Minibinder design against an Xcc1710-like domain-containing protein

The binder covers a surface of strands, helices and loops on an Xcc1710-like domain-containing protein from Chromatiaceae, where hydrophobic side chains lie among charged ones.

Target sequence: MKFAQTEDADSNRVQGYGPQGTQIRDRRYTHALLVSAERLDPDWGPARAEALTPEHIAALLEGDPQVIVIGTGARQVFPDPAVYREAIARGVGVEFMDTGAACRTFNILLAEDRRVVAGLLPY

Starting minibinder, 71 residues: SREEELIRVKGRLFEIIAKFPESPLGEALLAAMFTGKFSEKAIKRAFEVPDDIKDEKEFEEAAKELIELLQ

Folding the sequences together gives this model.
């Protein structure tokens, strides 16, 4: 039996996104989602970017990624710098964009074997 | 600060790139943004791309220029 999809670094590739949710593998996620090559946490974050906290960012920084990509919903939001100060202090890239752009960016970086973690807020 | 400014500049470009999901130059520009460095020249050029750009050829010409500036 072959488990390539669940054991492959590319298995957490985002296959679809939109107001109805984010699709990864055979599941659709409608809440804030943490995803990387190795992790998928459907209970990670808030419903809206304005509620992002330093603790949410700290969860994305676990595993010492090279970059964290944050999808802020239907529109791009830049939170108060205090929220992401730890990422700056560690020298980890932190990038904010709408969730659709974040899904595409995550897929590209994952395909390039970069240590990327995405925090994807719903639409 | 400089880090905050770069986050905003890159964020703006990520939003523009997302409007052209079929463009290989959009993907190339996105990748270059993670390997290249934003000089003052690259930052200025990035701000010249209209936020409401709709013409894919116009976008791709800007993307080519930005990729060169990020090298």
């Amino acid at each position: 039996m072959k488990f390539a999809q669940t054991e492959d670094a590319d298995s957490n590739r985002v296959q679809g996104y939109g107001p109805q949710g984010t699709q990864i593998r055979d599941r659709r996620y409608t809440h804030a989602l943490l995803v990387s090559a190795e992790r998928l946490d459907p209970d990670w974050g808030p419903a809206r970017a304005e509620a992002l906290t330093p603790e949410h960012i700290a969860a994305l920084l676990e595993g010492d990624p090279q970059v964290i990509v944050i999808g802020t919903g239907a529109r791009q939001v830049f939170p108060d710098p205090a929220v992401y100060r730890e990422a700056i202090a560690r020298g980890v890239g932190v990038e904010f964009m709408d969730t659709g752009a974040a899904c595409r960016t995550f897929n590209i970086l994952l395909a390039e074997d970069r240590r990327v973690v995405a925090g994807l807020l719903p639409y | 600060s400089r880090e905050e400014e770069l986050i905003r500049v890159k964020g703006r470009l990520f939003e523009i790139i997302a409007k052209f999901p079929e463009s290989p130059l959009g993907e190339a520009l996105l990748a270059a943004m993670f390997t290249g460095k934003f000089s003052e020249k690259a930052i200025k050029r990035a701000f010249e791309v209209p936020d409401d750009i709709k013409d894919e050829k116009e976008f791709e010409e800007a993307a080519k220029e930005l990729i060169e500036l990020l090298q």

The binder's first helix runs from a hydrophobic patch on the target (F78, Y84, V94 and F96) past E95 and M97 to A101. Its second helix meets target V67, I108 and L109. All structures and binding outcomes here are computational estimates, not measurements. Each trial modifies the current lead, the best design so far, and is compared with it.

Trial 1. G11T adds a side chain in the first helix, where the glycine backbone hydrogen-bonds to target Q76. Predicted affinity decreases sharply. No reliable binding mode emerges, possibly because the helix must shift to admit threonine and its other contacts in this sequence cannot follow.

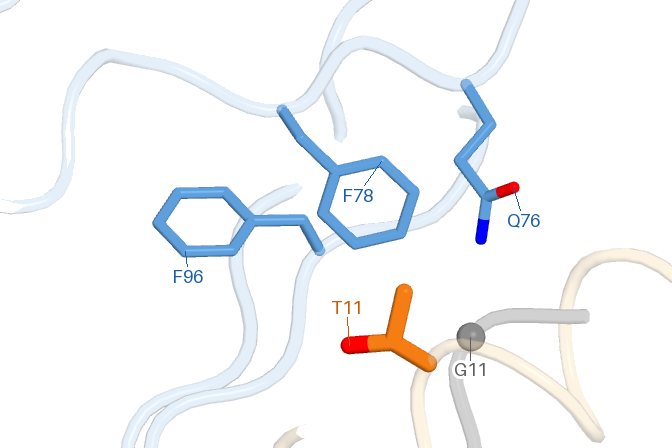
G11T near target Q76, F78 and F96, with the old residue gray, the new one orange and the target's residues blue. Dashes in these pictures mark polar contacts in a single prediction; some don't hold up in repeat predictions, and the text doesn't count them.

Trial 2. I7V/E15L/F34L alters both helices: I7 sits in the hydrophobic patch, E15 touches target Q76 and hydrogen-bonds to the D98 backbone, and F34 rests on target V67 and L109. The variant underperforms in silico. Its placement is uncertain, and either the smaller hydrophobic side chains or the lost polar group could be responsible.

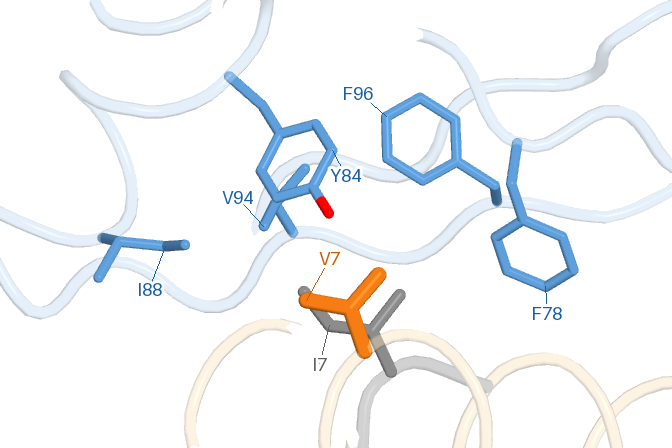
I7V among target F78, Y84, I88, V94 and F96.

Trial 3. I7Q puts an amide where isoleucine contacts target F78, Y84, V94 and F96. This is predicted to be harmful. No dependable complex results, and the cost of burying a polar group may go unrepaid in this setting.

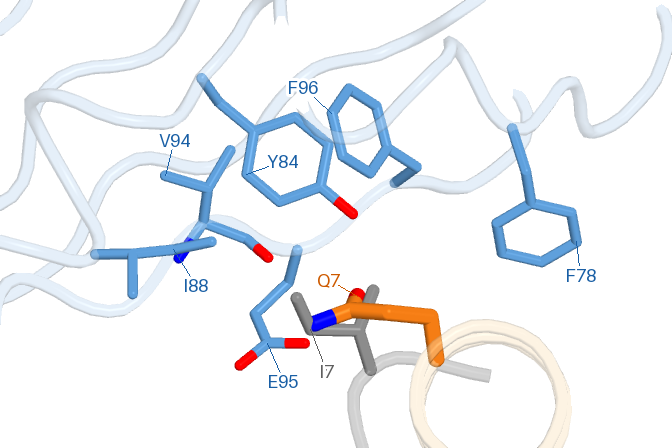
I7Q beside target F78, Y84, V94 and F96.

Trial 4. G11Y places an aromatic ring on the binder position whose backbone bonds to target Q76. The substitution is expected to hurt. The binder's position is unresolved, though crowding by the ring is a plausible cause.

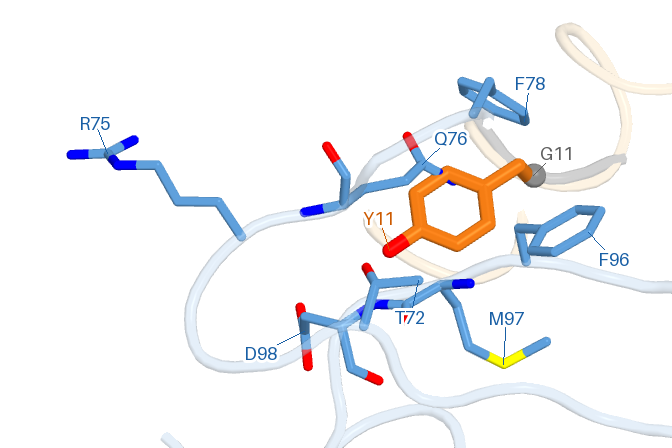
G11Y laid onto the earlier design's pose, near target Q76, F78, F96 and M97.

Trial 5. I7Y exchanges the isoleucine facing the hydrophobic patch for tyrosine. Predicted affinity decreases. No convincing fit is found, perhaps because tyrosine is too long and rigid for the site.

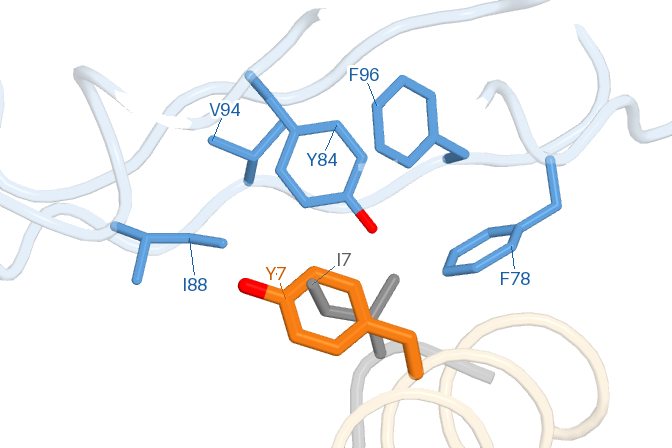
I7Y with target F78, Y84, I88, V94 and F96.

Trial 6. K19E reverses the charge of a first-helix residue that has no persistent target contact. It outperforms the starting design in silico and becomes the current lead. The glutamate also lacks a steady partner, so direct contacts do not explain the gain, although longer-range electrostatics might.

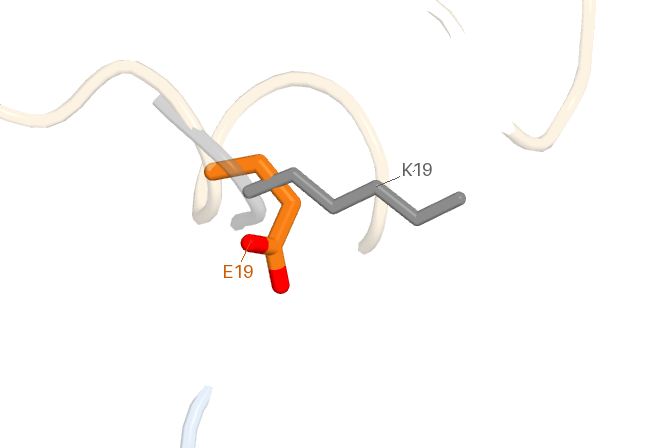
K19E, with no target residue near enough to be drawn.

Trial 7. P21W replaces a binder loop proline that only grazes target R104. The change is predicted to be harmful. Tryptophan does reach target I108, but that contact may not make up for losing proline's restraint on the loop.

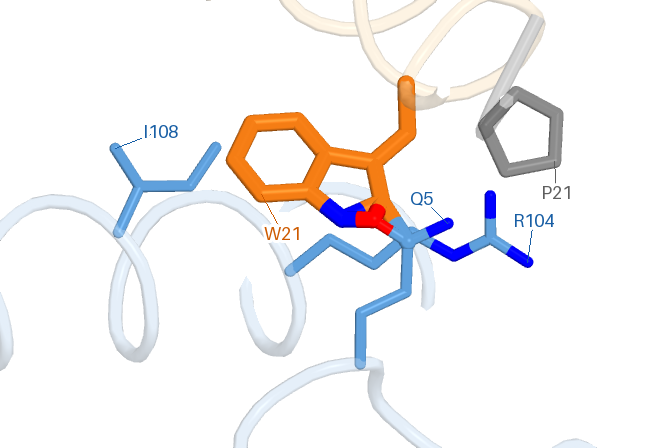
P21W near target Q5, R104 and I108.

Trial 8. E15Q neutralizes a first-helix glutamate that lies against target Q76, M97 and D98 and hydrogen-bonds to the D98 backbone. Predicted affinity increases, and the substitution is kept. Glutamine preserves those contacts and adds a hydrogen bond to D98, while binder K10 gains contact with target E95. Replacing repulsion between two acids with a hydrogen bond is the likely benefit.

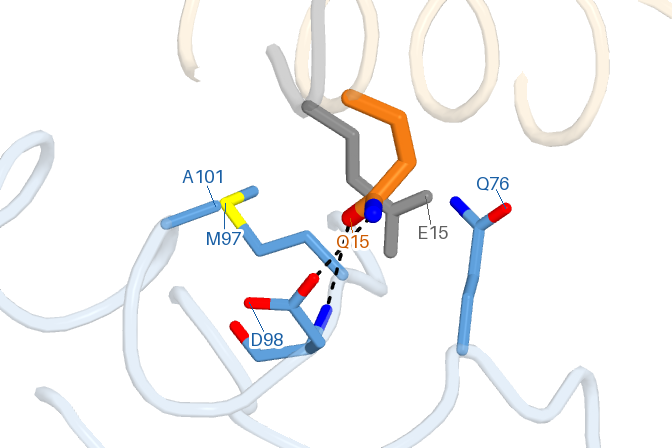
E15Q beside target Q76, M97, D98 and A101.

Trial 9. E4L/E22K/F34I changes E4, which touches target P81, the loop residue E22, which has no regular partner, and F34, now against target V67, E95, T105 and L109. The combination underperforms in silico. L4 retains P81 and K22 stays free, while I34 meets Q66, V67 and L109 but loses E95 and T105. Removing the ring may matter, but its effect is not isolated.

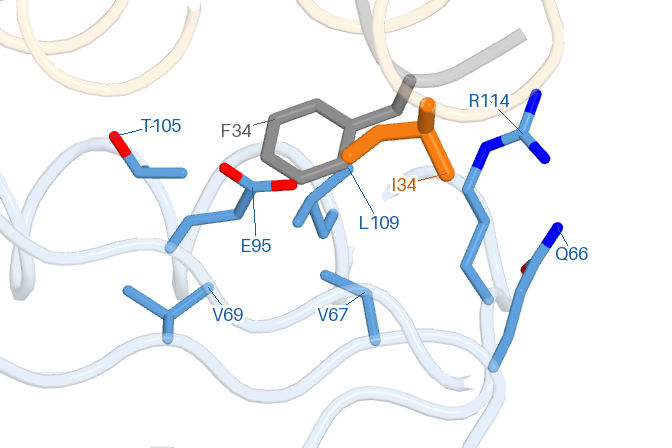
F34I among target Q66, V67, E95, T105 and L109.

Trial 10. K10R swaps the first-helix lysine that forms a salt bridge with target E95 for arginine. It is predicted to be helpful and joins the current lead. The contacts are unchanged and offer no clear explanation, though arginine's broad guanidinium group may pair better with the carboxylate.

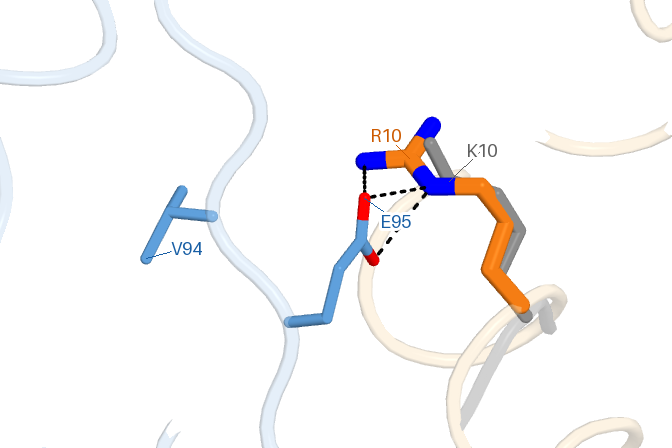
K10R next to target V94 and E95.

Trial 11. I7T sets a smaller, polar residue where isoleucine meets target F78, Y84, V94 and F96. Predicted affinity decreases steeply. Threonine keeps only F78 and F96, suggesting that it is too short to span the patch.

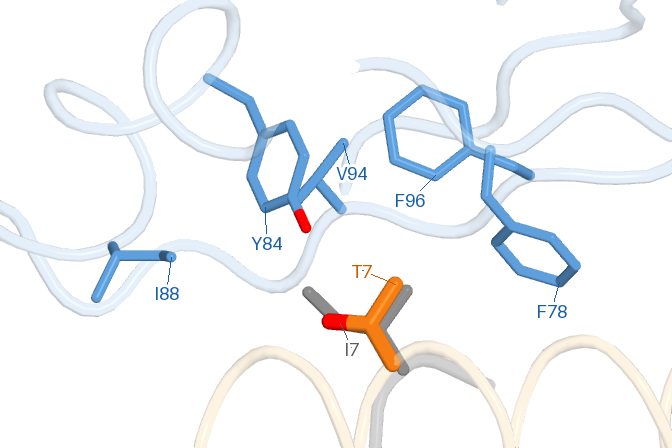
I7T facing target F78, Y84, V94 and F96.

Trial 12. I7Q returns, again replacing the isoleucine in the hydrophobic patch, now in a design carrying K10R/E15Q/K19E. It is expected to hurt badly. Glutamine touches target F78, Y84 and F96 and hydrogen-bonds to Y84 and the V94 backbone. Here those bonds apparently fail to offset the loss of hydrophobic burial.

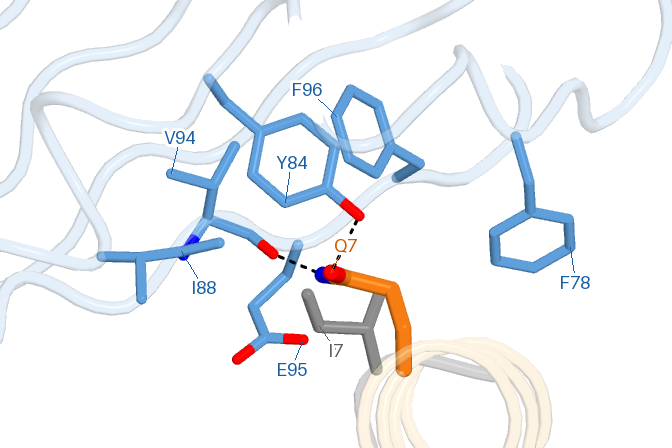
I7Q with target F78, Y84, V94, E95 and F96.

Trial 13. I7Q/G11T/E27K changes the same isoleucine, the glycine bonded to target Q76, and a second-helix glutamate that touches target I108 close to the like-charged E112. The variant outperforms the current lead in silico, and all three substitutions carry forward. Q7 makes the same contacts as in trial 12, T11 hydrogen-bonds to target E95 and touches M97, and K27 lies against target E112. Binder F14 trades M97 for V67 and T105, A18 gains R104, and Q15 loses Q76 and its bond to the D98 backbone. The helix may have resettled so that Q7 and T11, each predicted to hurt alone, fit together. Relief of repulsion by K27 could also contribute, and no variant separates these explanations.

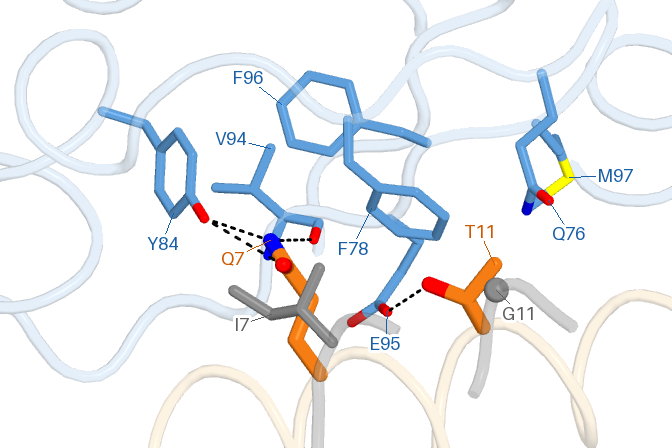
I7Q and G11T near target Q76, F78, Y84, V94, E95, F96 and M97.

Trial 14. E19L removes a binder glutamate that by now forms a salt bridge with target R104. A large decrease in predicted affinity follows. Leucine finds no lasting contact, binder A18 loses R104 and T105, and Q15 loses M97. The charge pair probably holds this end of the helix against the target.

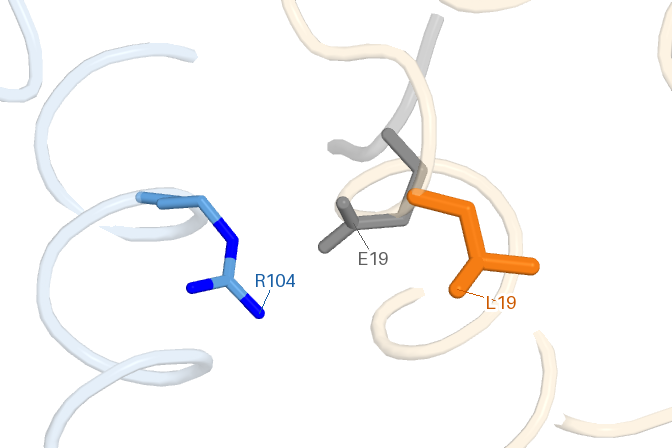
E19L beside target R104.

Trial 15. F34E puts an acid in place of the second-helix ring that rests on target Q66, V67, L109 and R114. This is predicted to be very harmful. Glutamate keeps only R114, through a salt bridge. Binder I17 and A18 gain contacts, but Q7 loses target F78, F14 loses V67 and Q15 loses M97. A charge pair seems a poor trade for covering this hydrophobic surface.

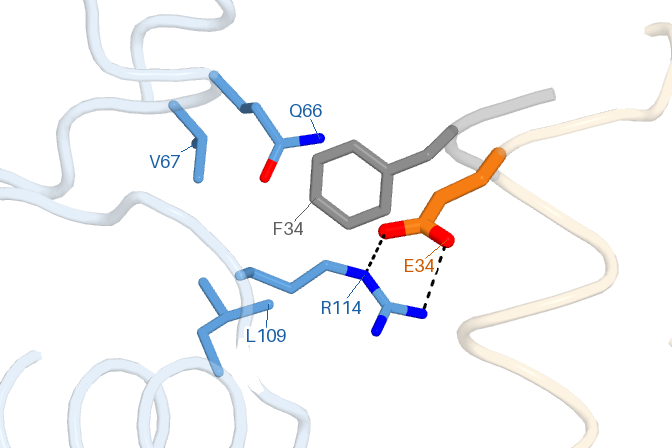
F34E among target Q66, V67, L109 and R114.

Trial 16. A18F enlarges a first-helix alanine tucked against target R104 and T105. The variant underperforms by a wide margin in silico. It cannot be placed with confidence, and the gap between the binder and target helices is probably too narrow for a ring.

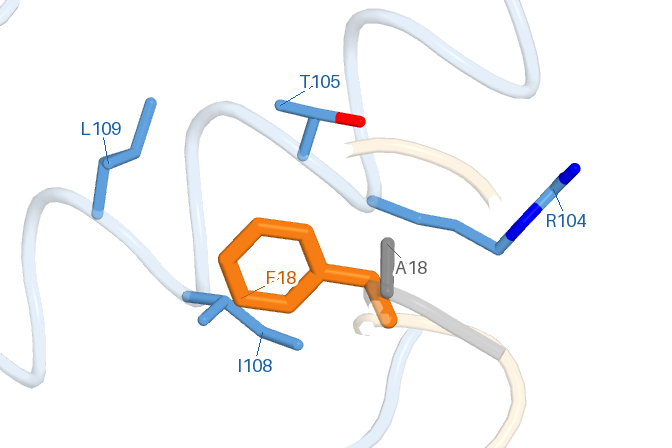
A18F superimposed on the earlier design's pose, near target R104, T105, I108 and L109.

Trial 17. T11H replaces the threonine that bonds to target E95 and touches M97. Predicted affinity decreases greatly. No well-defined complex appears, and as with tyrosine, the ring is likely too bulky for this position.

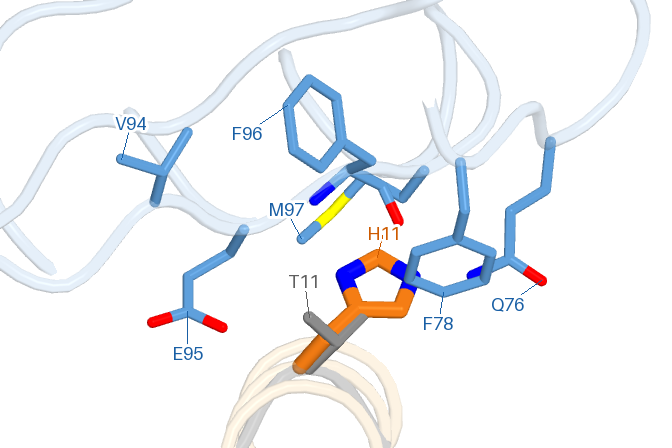
T11H laid onto the earlier design's pose, beside target Q76, E95, F96 and M97.

Trial 18. E3V/R8A/F14N changes three first-helix residues: E3 touches target I88, R8 leans on target F78, and F14 contacts target V67, E95, T105 and L109. Together they are expected to hurt severely. The bound arrangement is unclear. Losing the central phenylalanine is a plausible cause, but the other substitutions may share the blame.

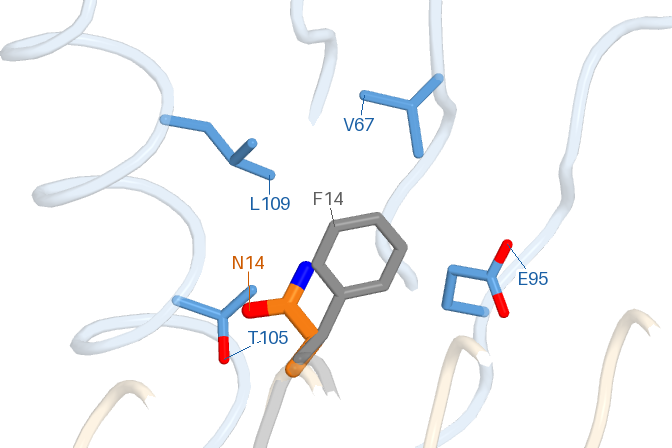
F14N overlaid on the earlier design's pose, with target V67, E95, T105 and L109.

The best design overall comes from trial 13. It carries I7Q/K10R/G11T/E15Q/K19E/E27K and far outperforms the starting design in silico, with a confidently predicted interface.

Final sequence: SREEELQRVRTRLFQIIAEFPESPLGKALLAAMFTGKFSEKAIKRAFEVPDDIKDEKEFEEAAKELIELLQ

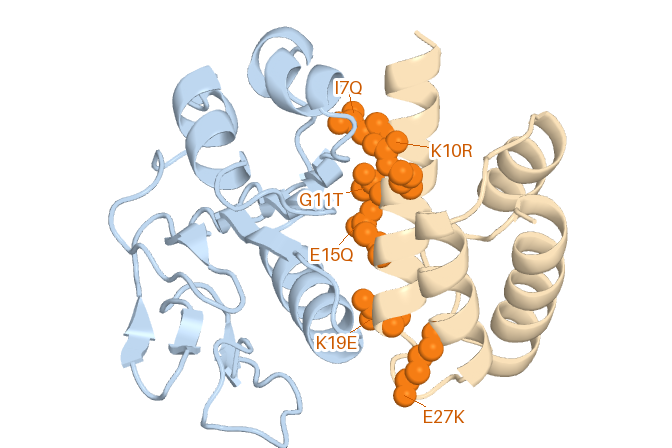
The final complex, with the target pale blue, the binder pale orange and the side chains that differ from the start as orange spheres.

The predictions favor a binder whose first helix carries most of the interface, supported by the second. Binder F14, L30 and F34 cover the target surface around V67 and L109. Large hydrophobic side chains appear to suit 14 and 34, although only 34 is tested alone, where an acid is strongly disfavored.

Around this core, the predictions favor complementary polar groups: arginine at binder position 10 for target E95, neutral glutamine at 15 near target D98, and glutamate at 19 for target R104. Lysine at 27 beside target E112 fits the pattern, but its own contribution is unknown.

Binder positions 7 and 11 seem best chosen together. The favored pairings are isoleucine with glycine or, in the best design and alongside K27, glutamine with threonine. The predictions argue against threonine or tyrosine at 7, rings at the closely fitted positions 11 and 18, leucine at 19, and tryptophan in place of the loop proline at 21.